A lysine stands near the end of a helix on this target, a homeobox domain-containing protein from Fungi incertae sedis. It offers a binder both a charged tip and a long, greasy stem. Beside it lies a patch of isoleucines and leucines, bordered by acidic and polar residues.

The target sequence, which may be one domain of the protein: RPKRKRITPDQLHILTELFQQTDTPNHDLREKIAKKLNMTNREVQVWFQNRRAKVNRLRLQQQQQQQ

The starting binder, a 126-residue nanobody: EVQLVESGGGLVQAGDSLRLSCTASGRTITIINMAWFRQAPGKEREFVSVINLILGRTDYADSVRGRFSISADSAKNTVYLQMNSLKPEDTAVYYCAVPGTASLRLSRDLSDYAHWGQGTQVTVSS

Predicted structure:
């Protein structure tokens, strides 16, 4: 049976709240987040990278809709 | 399934200092904020201080601001309360507490806290 690693609802909630405080955590903050959430620093970095990309796409969609 | 264990209480003289500690164990992944409350005999439990273990943000009750300092070791899920310039009015059982939900928001509201330690007695004689 395959194992799937997914961000749990608790992890997602915390990451989402952290993103509102900073969208590009430095290495030290990523390390604190990673240790607290039982993730690697790289997984945290990738999550923030993907979230920034999503927010940028949504912002551009809103600009086009307001035209 | 969060367990909280306080330590460091005792009997001291007015003007003395004490340092309390509290360590969380069990299901700690969602513990983002840790707080101290206190309850004097015949009084309601009141907020003392809270800290965010990731961001390091803090808040204090007005009655202790400038005298008490909260700090944490987030890797150990441990919070500390340094209590300086103690007054007889600080006499209370001090409780460590954790909110029921994972949040970055600091709360002074007793009803937001779901997990409590057994408490440690601090007695300040005049």
């Amino acid at each position: 049976r395959p194992k799937r690693k997914r961000i749990t609802p608790d992890q997602l909630h915390i990451l989402t709240e952290l993103f509102q405080q900073t969208d590009t955590p430095n290495h030290d903050l990523r390390e604190k987040i990673a240790k607290k959430l039982n993730m690697t620093n790289r997984e945290v970095q990738v999550w923030f990278q993907n979230r920034r990309a999503k927010v940028n796409r949504l912002r551009l969609q809103q600009q086009q809709q307001q035209q | 399934e969060v367990q909280l264990v306080e330590s460091g209480g005792g009997l001291v003289q007015a003007g003395d200092s004490l340092r309390l500690s509290c360590t969380a164990s069990g299901r700690t992944i969602t513990i983002i904020n840790m707080a101290w409350f206190r309850q004097a005999p015949g009084k309601e439990r009141e907020f003392v201080s809270v800290i965010n273990l990731i961001l390091g943000r803090t808040d204090y009750a007005d009655s202790v601001r400038g005298r008490f300092s909260i700090s944490a070791d987030s890797a150990k899920n441990t919070v500390y309360l340094q209590m300086n310039s103690l007054k007889p009015e600080d006499t209370a059982v001090y409780y460590c507490a954790v909110p029921g939900t994972a949040s970055l928001r600091l709360s002074r509201d007793l009803s937001d806290y779901a997990h409590w330690g057994q408490g440690t007695q601090v007695t300040v004689s005049s």

Residues are numbered sequentially along each chain, without an antibody numbering scheme. All structures and changes in binding here come from computation, not experiment.

The starting design uses all three binding loops. In CDR1, Ile32 rests against the target's Ile14 and that lysine, Lys36. In CDR2, Ile54 and Leu55 cover the target's Leu18, while CDR3 runs past the target's His13 and Glu17.

## Step 1: Position 102

Changing alanine 102 to valine in CDR3 leaves the score about level with the starting design. Alanine touches the target's Ile14 and makes a backbone hydrogen bond to its His13. Valine keeps the nonpolar contact but loses the bond, so the extra bulk brings no net benefit. Alanine stays.

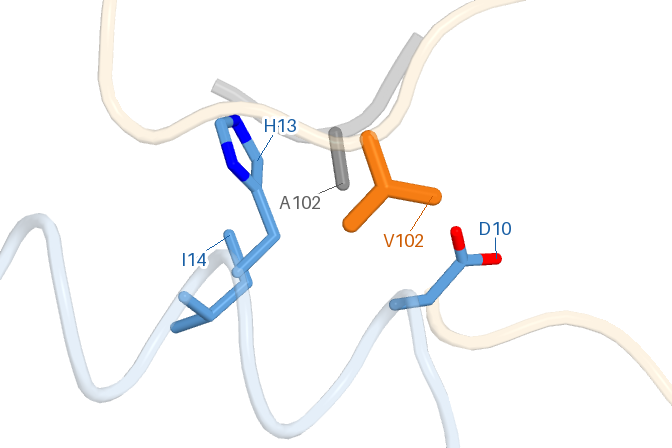
Alanine 102 to valine near Asp10, His13 and Ile14, with the old side chain gray, the new one orange and the target's residues blue. Dashes in these pictures mark polar contacts in a single prediction; some don't hold up in repeat predictions, and the text doesn't count them.

## Step 2: Position 32

Isoleucine 32 to aspartate, in CDR1, is predicted to weaken binding severely. The isoleucine lies against the target's Ile14 and Lys36, whereas the variant cannot be placed reliably. An acid beside a lysine sounds attractive, but this spot probably calls for a nonpolar side chain, and burying a charge is costly. The substitution is dropped.

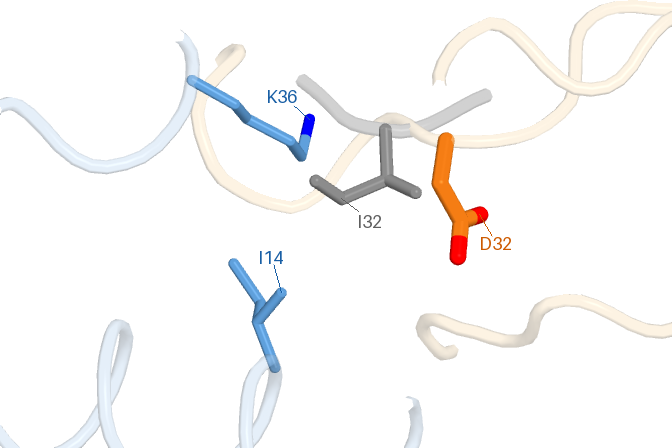
Isoleucine 32 to aspartate, beside the target's Ile14 and Lys36.

## Step 3: Positions 29, 32, 55 and 103

This step changes isoleucine 29 to glutamine, isoleucine 32 to threonine, leucine 55 to lysine and serine 103 to histidine. The variant scores below the starting design and is set aside.

The first three residues originally meet the target's Leu37, Ile14 and Leu18, respectively, while the serine only grazes the target. No dependable bound structure emerges afterward. Making so much of a greasy surface polar is a plausible cause, though no single substitution can be blamed.

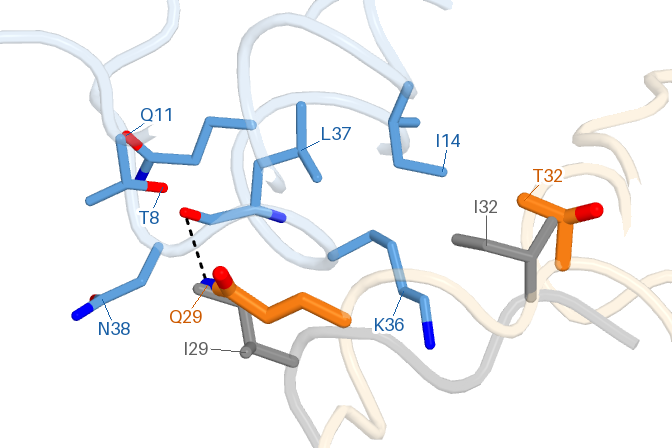
Isoleucine 29 to glutamine and isoleucine 32 to threonine, near the target's Gln11, Ile14, Lys36 and Leu37.

## Step 4: Position 104

With leucine 104 changed to isoleucine in CDR3, the design scores above the start. Both residues lie against the target's Glu17 and Leu18 and hydrogen-bond to Glu17 through the backbone. Isoleucine also reaches the target's Gln21, and the binder's Arg105 gains a salt bridge to Glu17. Branching closer to the backbone may fit this helix surface better. This becomes the best design so far.

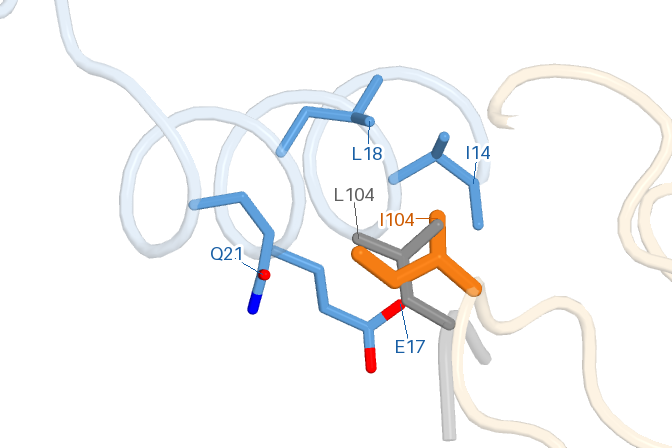
Leucine 104 to isoleucine, among the target's Ile14, Glu17, Leu18 and Gln21.

## Step 5: Positions 53, 54, 103 and 105

Next come leucine 53 to threonine, isoleucine 54 to threonine, serine 103 to asparagine and arginine 105 to serine. Together they score far below the best design so far and are discarded.

Before the change, the CDR2 pair covers the target's Lys36, with Ile54 also on its Leu18, and the CDR3 pair bonds to its Glu17. The variant has no trustworthy placement, perhaps because nonpolar and polar contacts are disturbed at once.

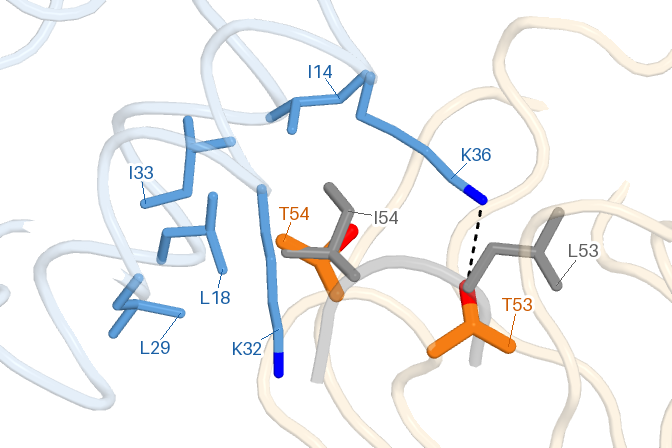
Isoleucine 54 to threonine and leucine 53 to threonine, near the target's Leu18, Ile33 and Lys36.

## Step 6: Position 112

Aspartate 112 to serine makes no real difference to predicted binding. Neither side chain at this CDR3 position has a lasting contact with the target. Elsewhere, the binder's Ile32 loses touch with the target's Lys36, at no apparent cost. The substitution is not kept here.

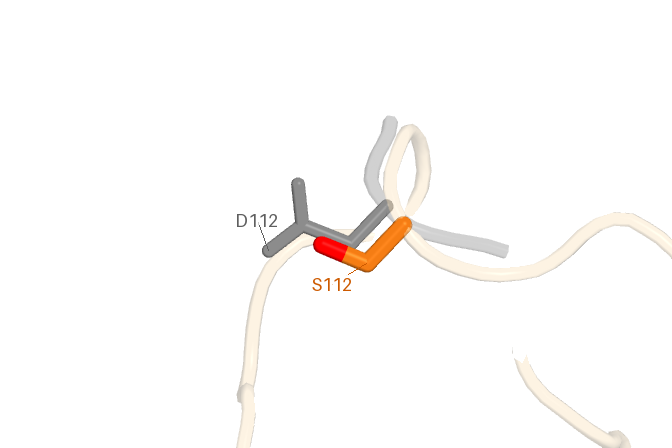
Aspartate 112 to serine, with no target residue close enough to be drawn.

## Step 7: Positions 31, 102, 103 and 112

The substitutions are isoleucine 31 to aspartate, alanine 102 to proline, serine 103 to threonine and, again, aspartate 112 to serine. The combination is predicted to strengthen binding, and all four are carried forward.

Position 31 trades a backbone hydrogen bond with the target's Lys36 for a salt bridge to it. Proline gives up alanine's bond to the target's His13 but touches Asp10 as well as Ile14, and may stiffen the loop. Threonine keeps serine's hydrogen bond to the target's Glu17. The binder's Ile29 and Ile104 also gain contacts, with the target's Asp10 and Ile14 respectively. Ser112 remains out of contact and was neutral alone, so the gain probably comes from among the other three.

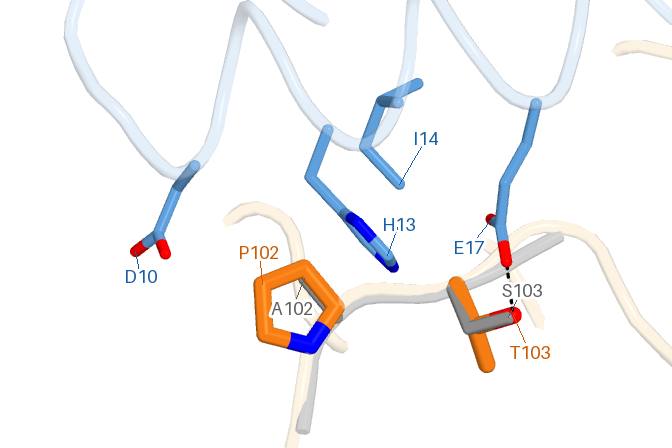
Alanine 102 to proline and serine 103 to threonine, along the target's Asp10, His13, Ile14 and Glu17.

## Step 8: Position 103

Threonine 103 to arginine scores far below the best design so far. Threonine hydrogen-bonds to the target's Glu17, but arginine only brushes that residue and Ile14, forming no salt bridge. The position seems to suit a short hydroxyl side chain, and an opposite charge is little use without the geometry to pair up. Threonine stays.

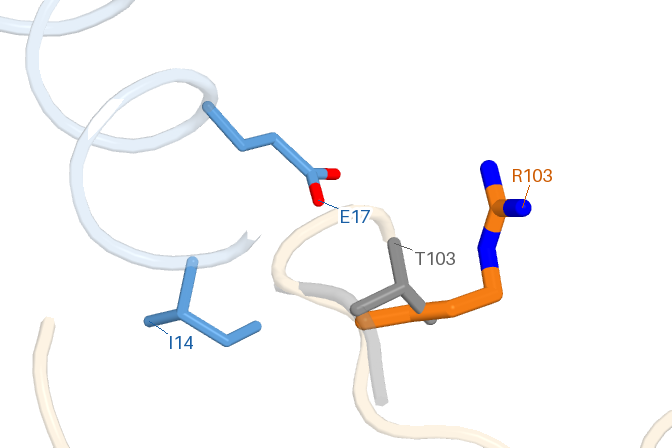
Threonine 103 to arginine, beside the target's Ile14 and Glu17.

## Step 9: Position 53

Turning leucine 53 to glutamine in CDR2 is predicted to strengthen binding. By now the leucine hardly reaches the target's Lys36, whereas glutamine settles against it. CDR1 gains too: Arg27 forms a salt bridge with the target's Asp10, and Thr28 hydrogen-bonds to the target backbone at Lys35 and Lys36. A flexible, polar neighbor may suit the lysine and let both loops sit more snugly. Glutamine joins the best design so far.

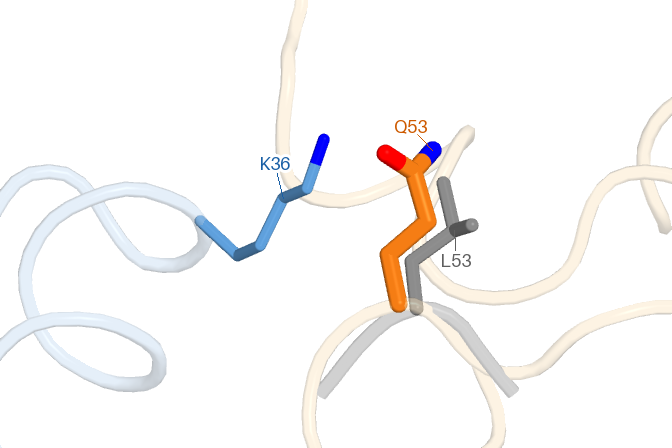
Leucine 53 to glutamine, next to the target's Lys36.

## Step 10: Position 30

The score holds roughly steady when CDR1 changes threonine 30 to isoleucine. Neither residue engages the target consistently in this design. The binder's Arg105 regains its salt bridge to the target's Glu17, while Thr28 and Thr103 each lose a hydrogen bond, shifts that may offset one another. Threonine is retained.

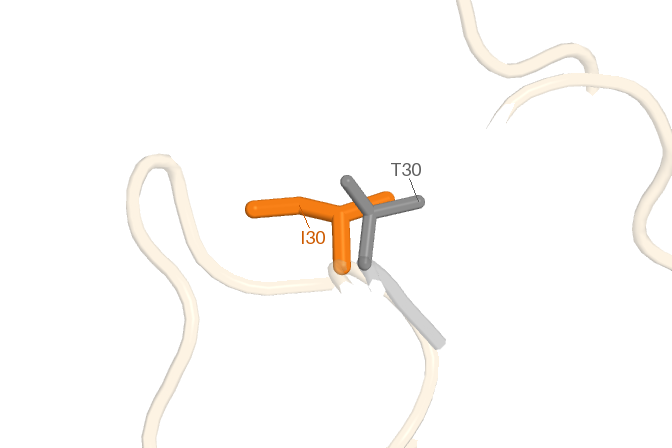
Threonine 30 to isoleucine, with no target residue near enough to show.

## Step 11: Positions 28, 29, 55 and 105

This variant combines threonine 28 to serine, isoleucine 29 to leucine, leucine 55 to tyrosine and arginine 105 to isoleucine. It scores below the best design so far and is not kept.

Serine loses threonine's hold on the target's Lys35 and Lys36. Leucine 29 loses the contact with the target's Ile14 and a backbone bond to its Lys36, and the binder's Arg27 salt bridge disappears. Tyrosine spreads from the target's Leu18 onto Gln21 and Leu29, while position 105 stays marginal. The looser CDR1 may outweigh that broader coverage, though the effects cannot be separated.

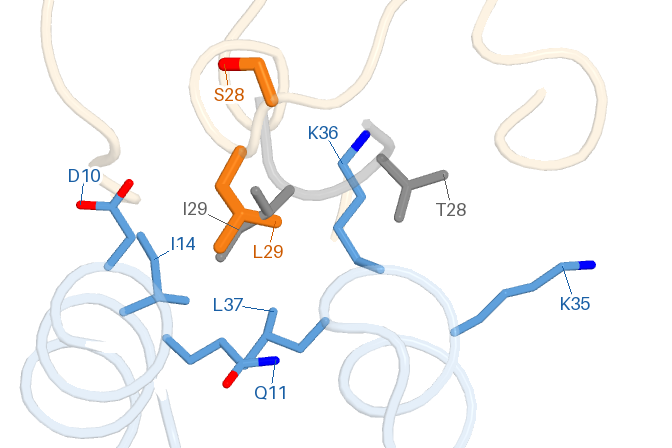
Isoleucine 29 to leucine and threonine 28 to serine, near the target's Asp10, Ile14, Lys35, Lys36 and Leu37.

## Step 12: Position 114

Alanine 114 to glycine leaves predicted binding essentially unchanged. This late CDR3 position has no stable contact before or after, so removing its methyl group takes nothing from the interface. Alanine remains.

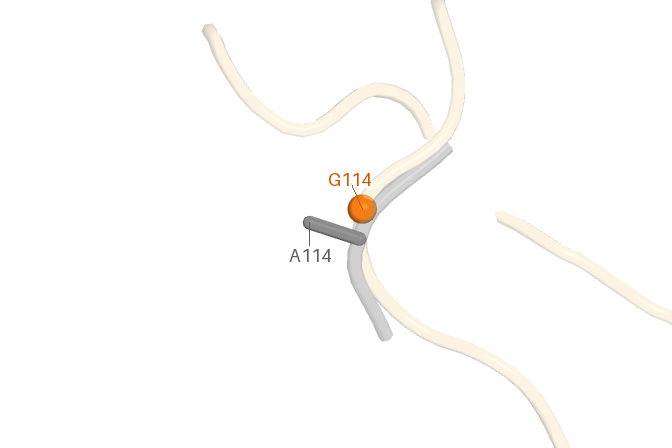
Alanine 114 to glycine, with no target residue within drawing range.

## Step 13: Position 101

A variant with threonine 101 to lysine in CDR3 scores on a par with the best design so far. Threonine makes no regular contact, and lysine only skims the target's His13. The binder's Arg105 again bridges to the target's Glu17 without a gain, suggesting that this pairing adds little. The lysine is not adopted.

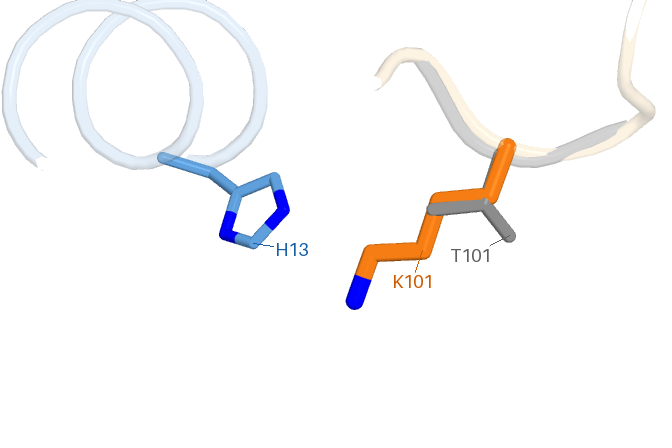
Threonine 101 to lysine, near the target's His13.

## Step 14: Position 104

Isoleucine 104 to proline is predicted to weaken binding sharply. Proline still touches the target's Ile14 and Glu17, but no longer reaches Leu18. It also lacks a backbone NH, which likely explains the loss of the hydrogen bond to Glu17. Over in CDR1, Thr28 lets go of the target's Lys35 and Lys36. Isoleucine stays.

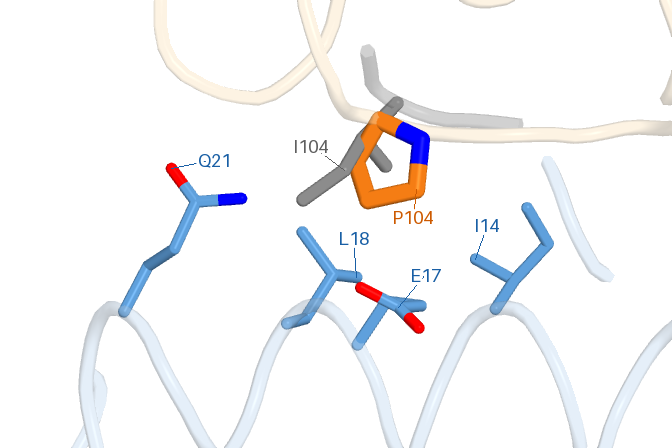
Isoleucine 104 to proline, facing the target's Ile14, Glu17, Leu18 and Gln21.

## Step 15: Position 32

Isoleucine 32 to leucine scores below the best design so far. Both touch the target's Ile14 and Lys36, so the local contacts do not explain the drop. Although the other loops gain a little contact, the binder's Arg27 loses its salt bridge and Thr28 its hydrogen bonds. Leucine's different branching may nudge CDR1 out of place, which would mean that shape matters here as well as greasiness. It is not kept.

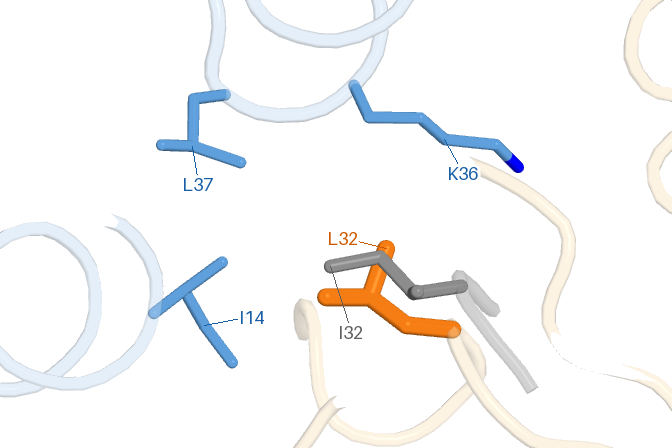
Isoleucine 32 to leucine, beside the target's Ile14, Lys36 and Leu37.

## Step 16: Positions 54, 102, 104 and 105

Here the substitutions are isoleucine 54 to tryptophan, proline 102 to alanine, isoleucine 104 to valine and arginine 105 to glycine. Predicted binding weakens greatly, and the set is dropped.

Ile54 normally nestles among the target's Leu18, Ile33 and Lys36, while Pro102 and Ile104 share its Ile14 and Arg105 sits at the fringe. The variant's position on the target is uncertain. Tryptophan may crowd one side while smaller residues underfill the other, but neither idea is tested alone.

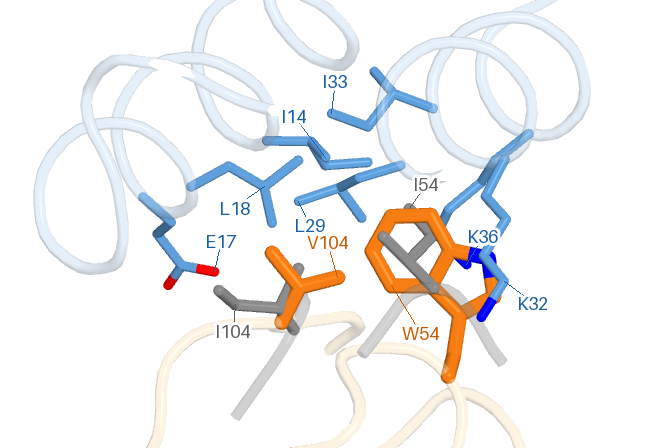
Isoleucine 54 to tryptophan and isoleucine 104 to valine, around the target's Ile14, Glu17, Leu18, Ile33 and Lys36.

## Step 17: Positions 28, 55, 57 and 103

Threonine 28 to leucine, leucine 55 to isoleucine, arginine 57 to threonine and threonine 103 to leucine are made together. The result scores far below the best design so far and goes no further.

Hydrogen bonds vanish from position 28 to the target's Lys35 and Lys36, from 57 to its Gln21, and from 103 to its Glu17. The backbone bonds of the binder's Ile29 and Ile104 go too. Isoleucine 55 keeps the target's Leu18 and adds Gln21, apparently too little to make up for the lost polar anchors.

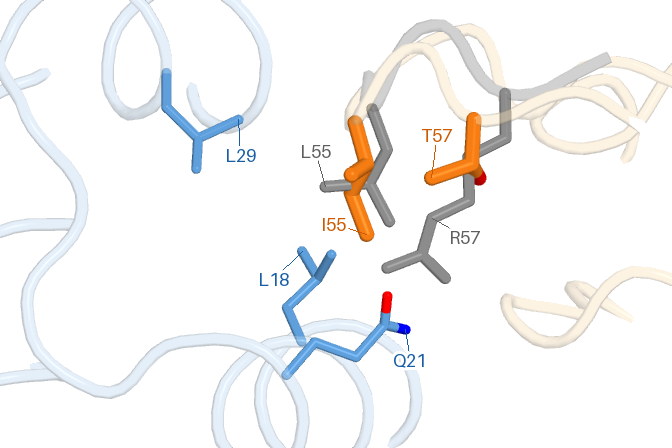
Leucine 55 to isoleucine and arginine 57 to threonine, near the target's Leu18, Gln21 and Leu29.

## Step 18: Position 104

Isoleucine 104 to arginine is predicted to weaken binding by a wide margin. Isoleucine covers the target's Ile14, Glu17 and Leu18, while the arginine variant yields no credible bound structure. Despite the nearby acid, a long, charged side chain probably sits poorly on this largely nonpolar spot. Isoleucine is retained.

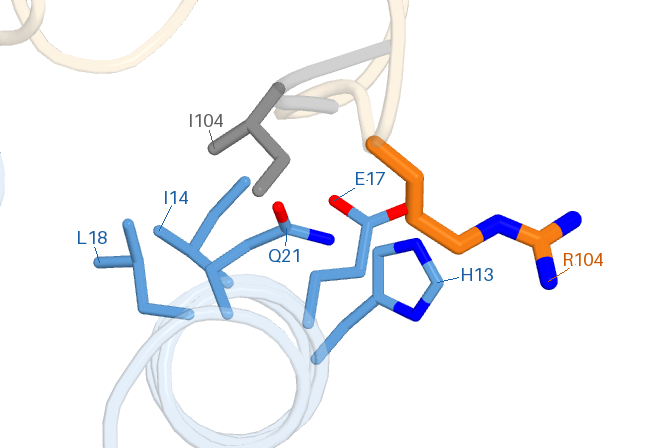
Isoleucine 104 to arginine, laid onto the earlier design's pose beside the target's His13, Ile14, Glu17, Leu18 and Gln21.

## What the target wants

The best design overall comes from step 9. It scores far above the start, and its interface is predicted with confidence. It carries Asp31, Gln53, Pro102, Thr103, Ile104 and Ser112.

Its sequence: EVQLVESGGGLVQAGDSLRLSCTASGRTITDINMAWFRQAPGKEREFVSVINQILGRTDYADSVRGRFSISADSAKNTVYLQMNSLKPEDTAVYYCAVPGTPTIRLSRDLSSYAHWGQGTQVTVSS

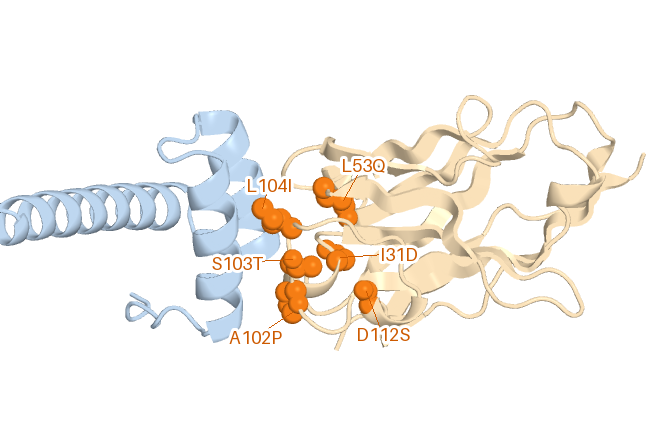
The final complex, with the target pale blue, the binder pale orange and the side chains that differ from the start as orange spheres.

The predictions favor a closely fitted nonpolar center. The binder's isoleucines at 29, 32, 54 and 104, along with Leu55 and Pro102, cover the target's Ile14, Leu18, Ile33 and Leu37. The evidence is firmest at 32 and 104, where single substitutions show isoleucine outscoring even leucine.

Around that center, they favor well-placed polar groups. The target's Lys36 takes a salt bridge from Asp31, contact from Gln53 and backbone hydrogen bonds from Thr28 and Ile29. Its Glu17 pairs with a small hydroxyl side chain at 103 and the backbone at 104. At the edges, the binder's Arg27 and Arg57 meet the target's Asp10 and Gln21, though neither was tested alone.

The predictions argue against aspartate at 32, arginine at 103 or 104, proline at 104, and changes that loosen CDR1's hold near the target's Lys36. The substitutions tried alone at binder positions 30, 101, 112 and 114, all largely out of contact, make little difference.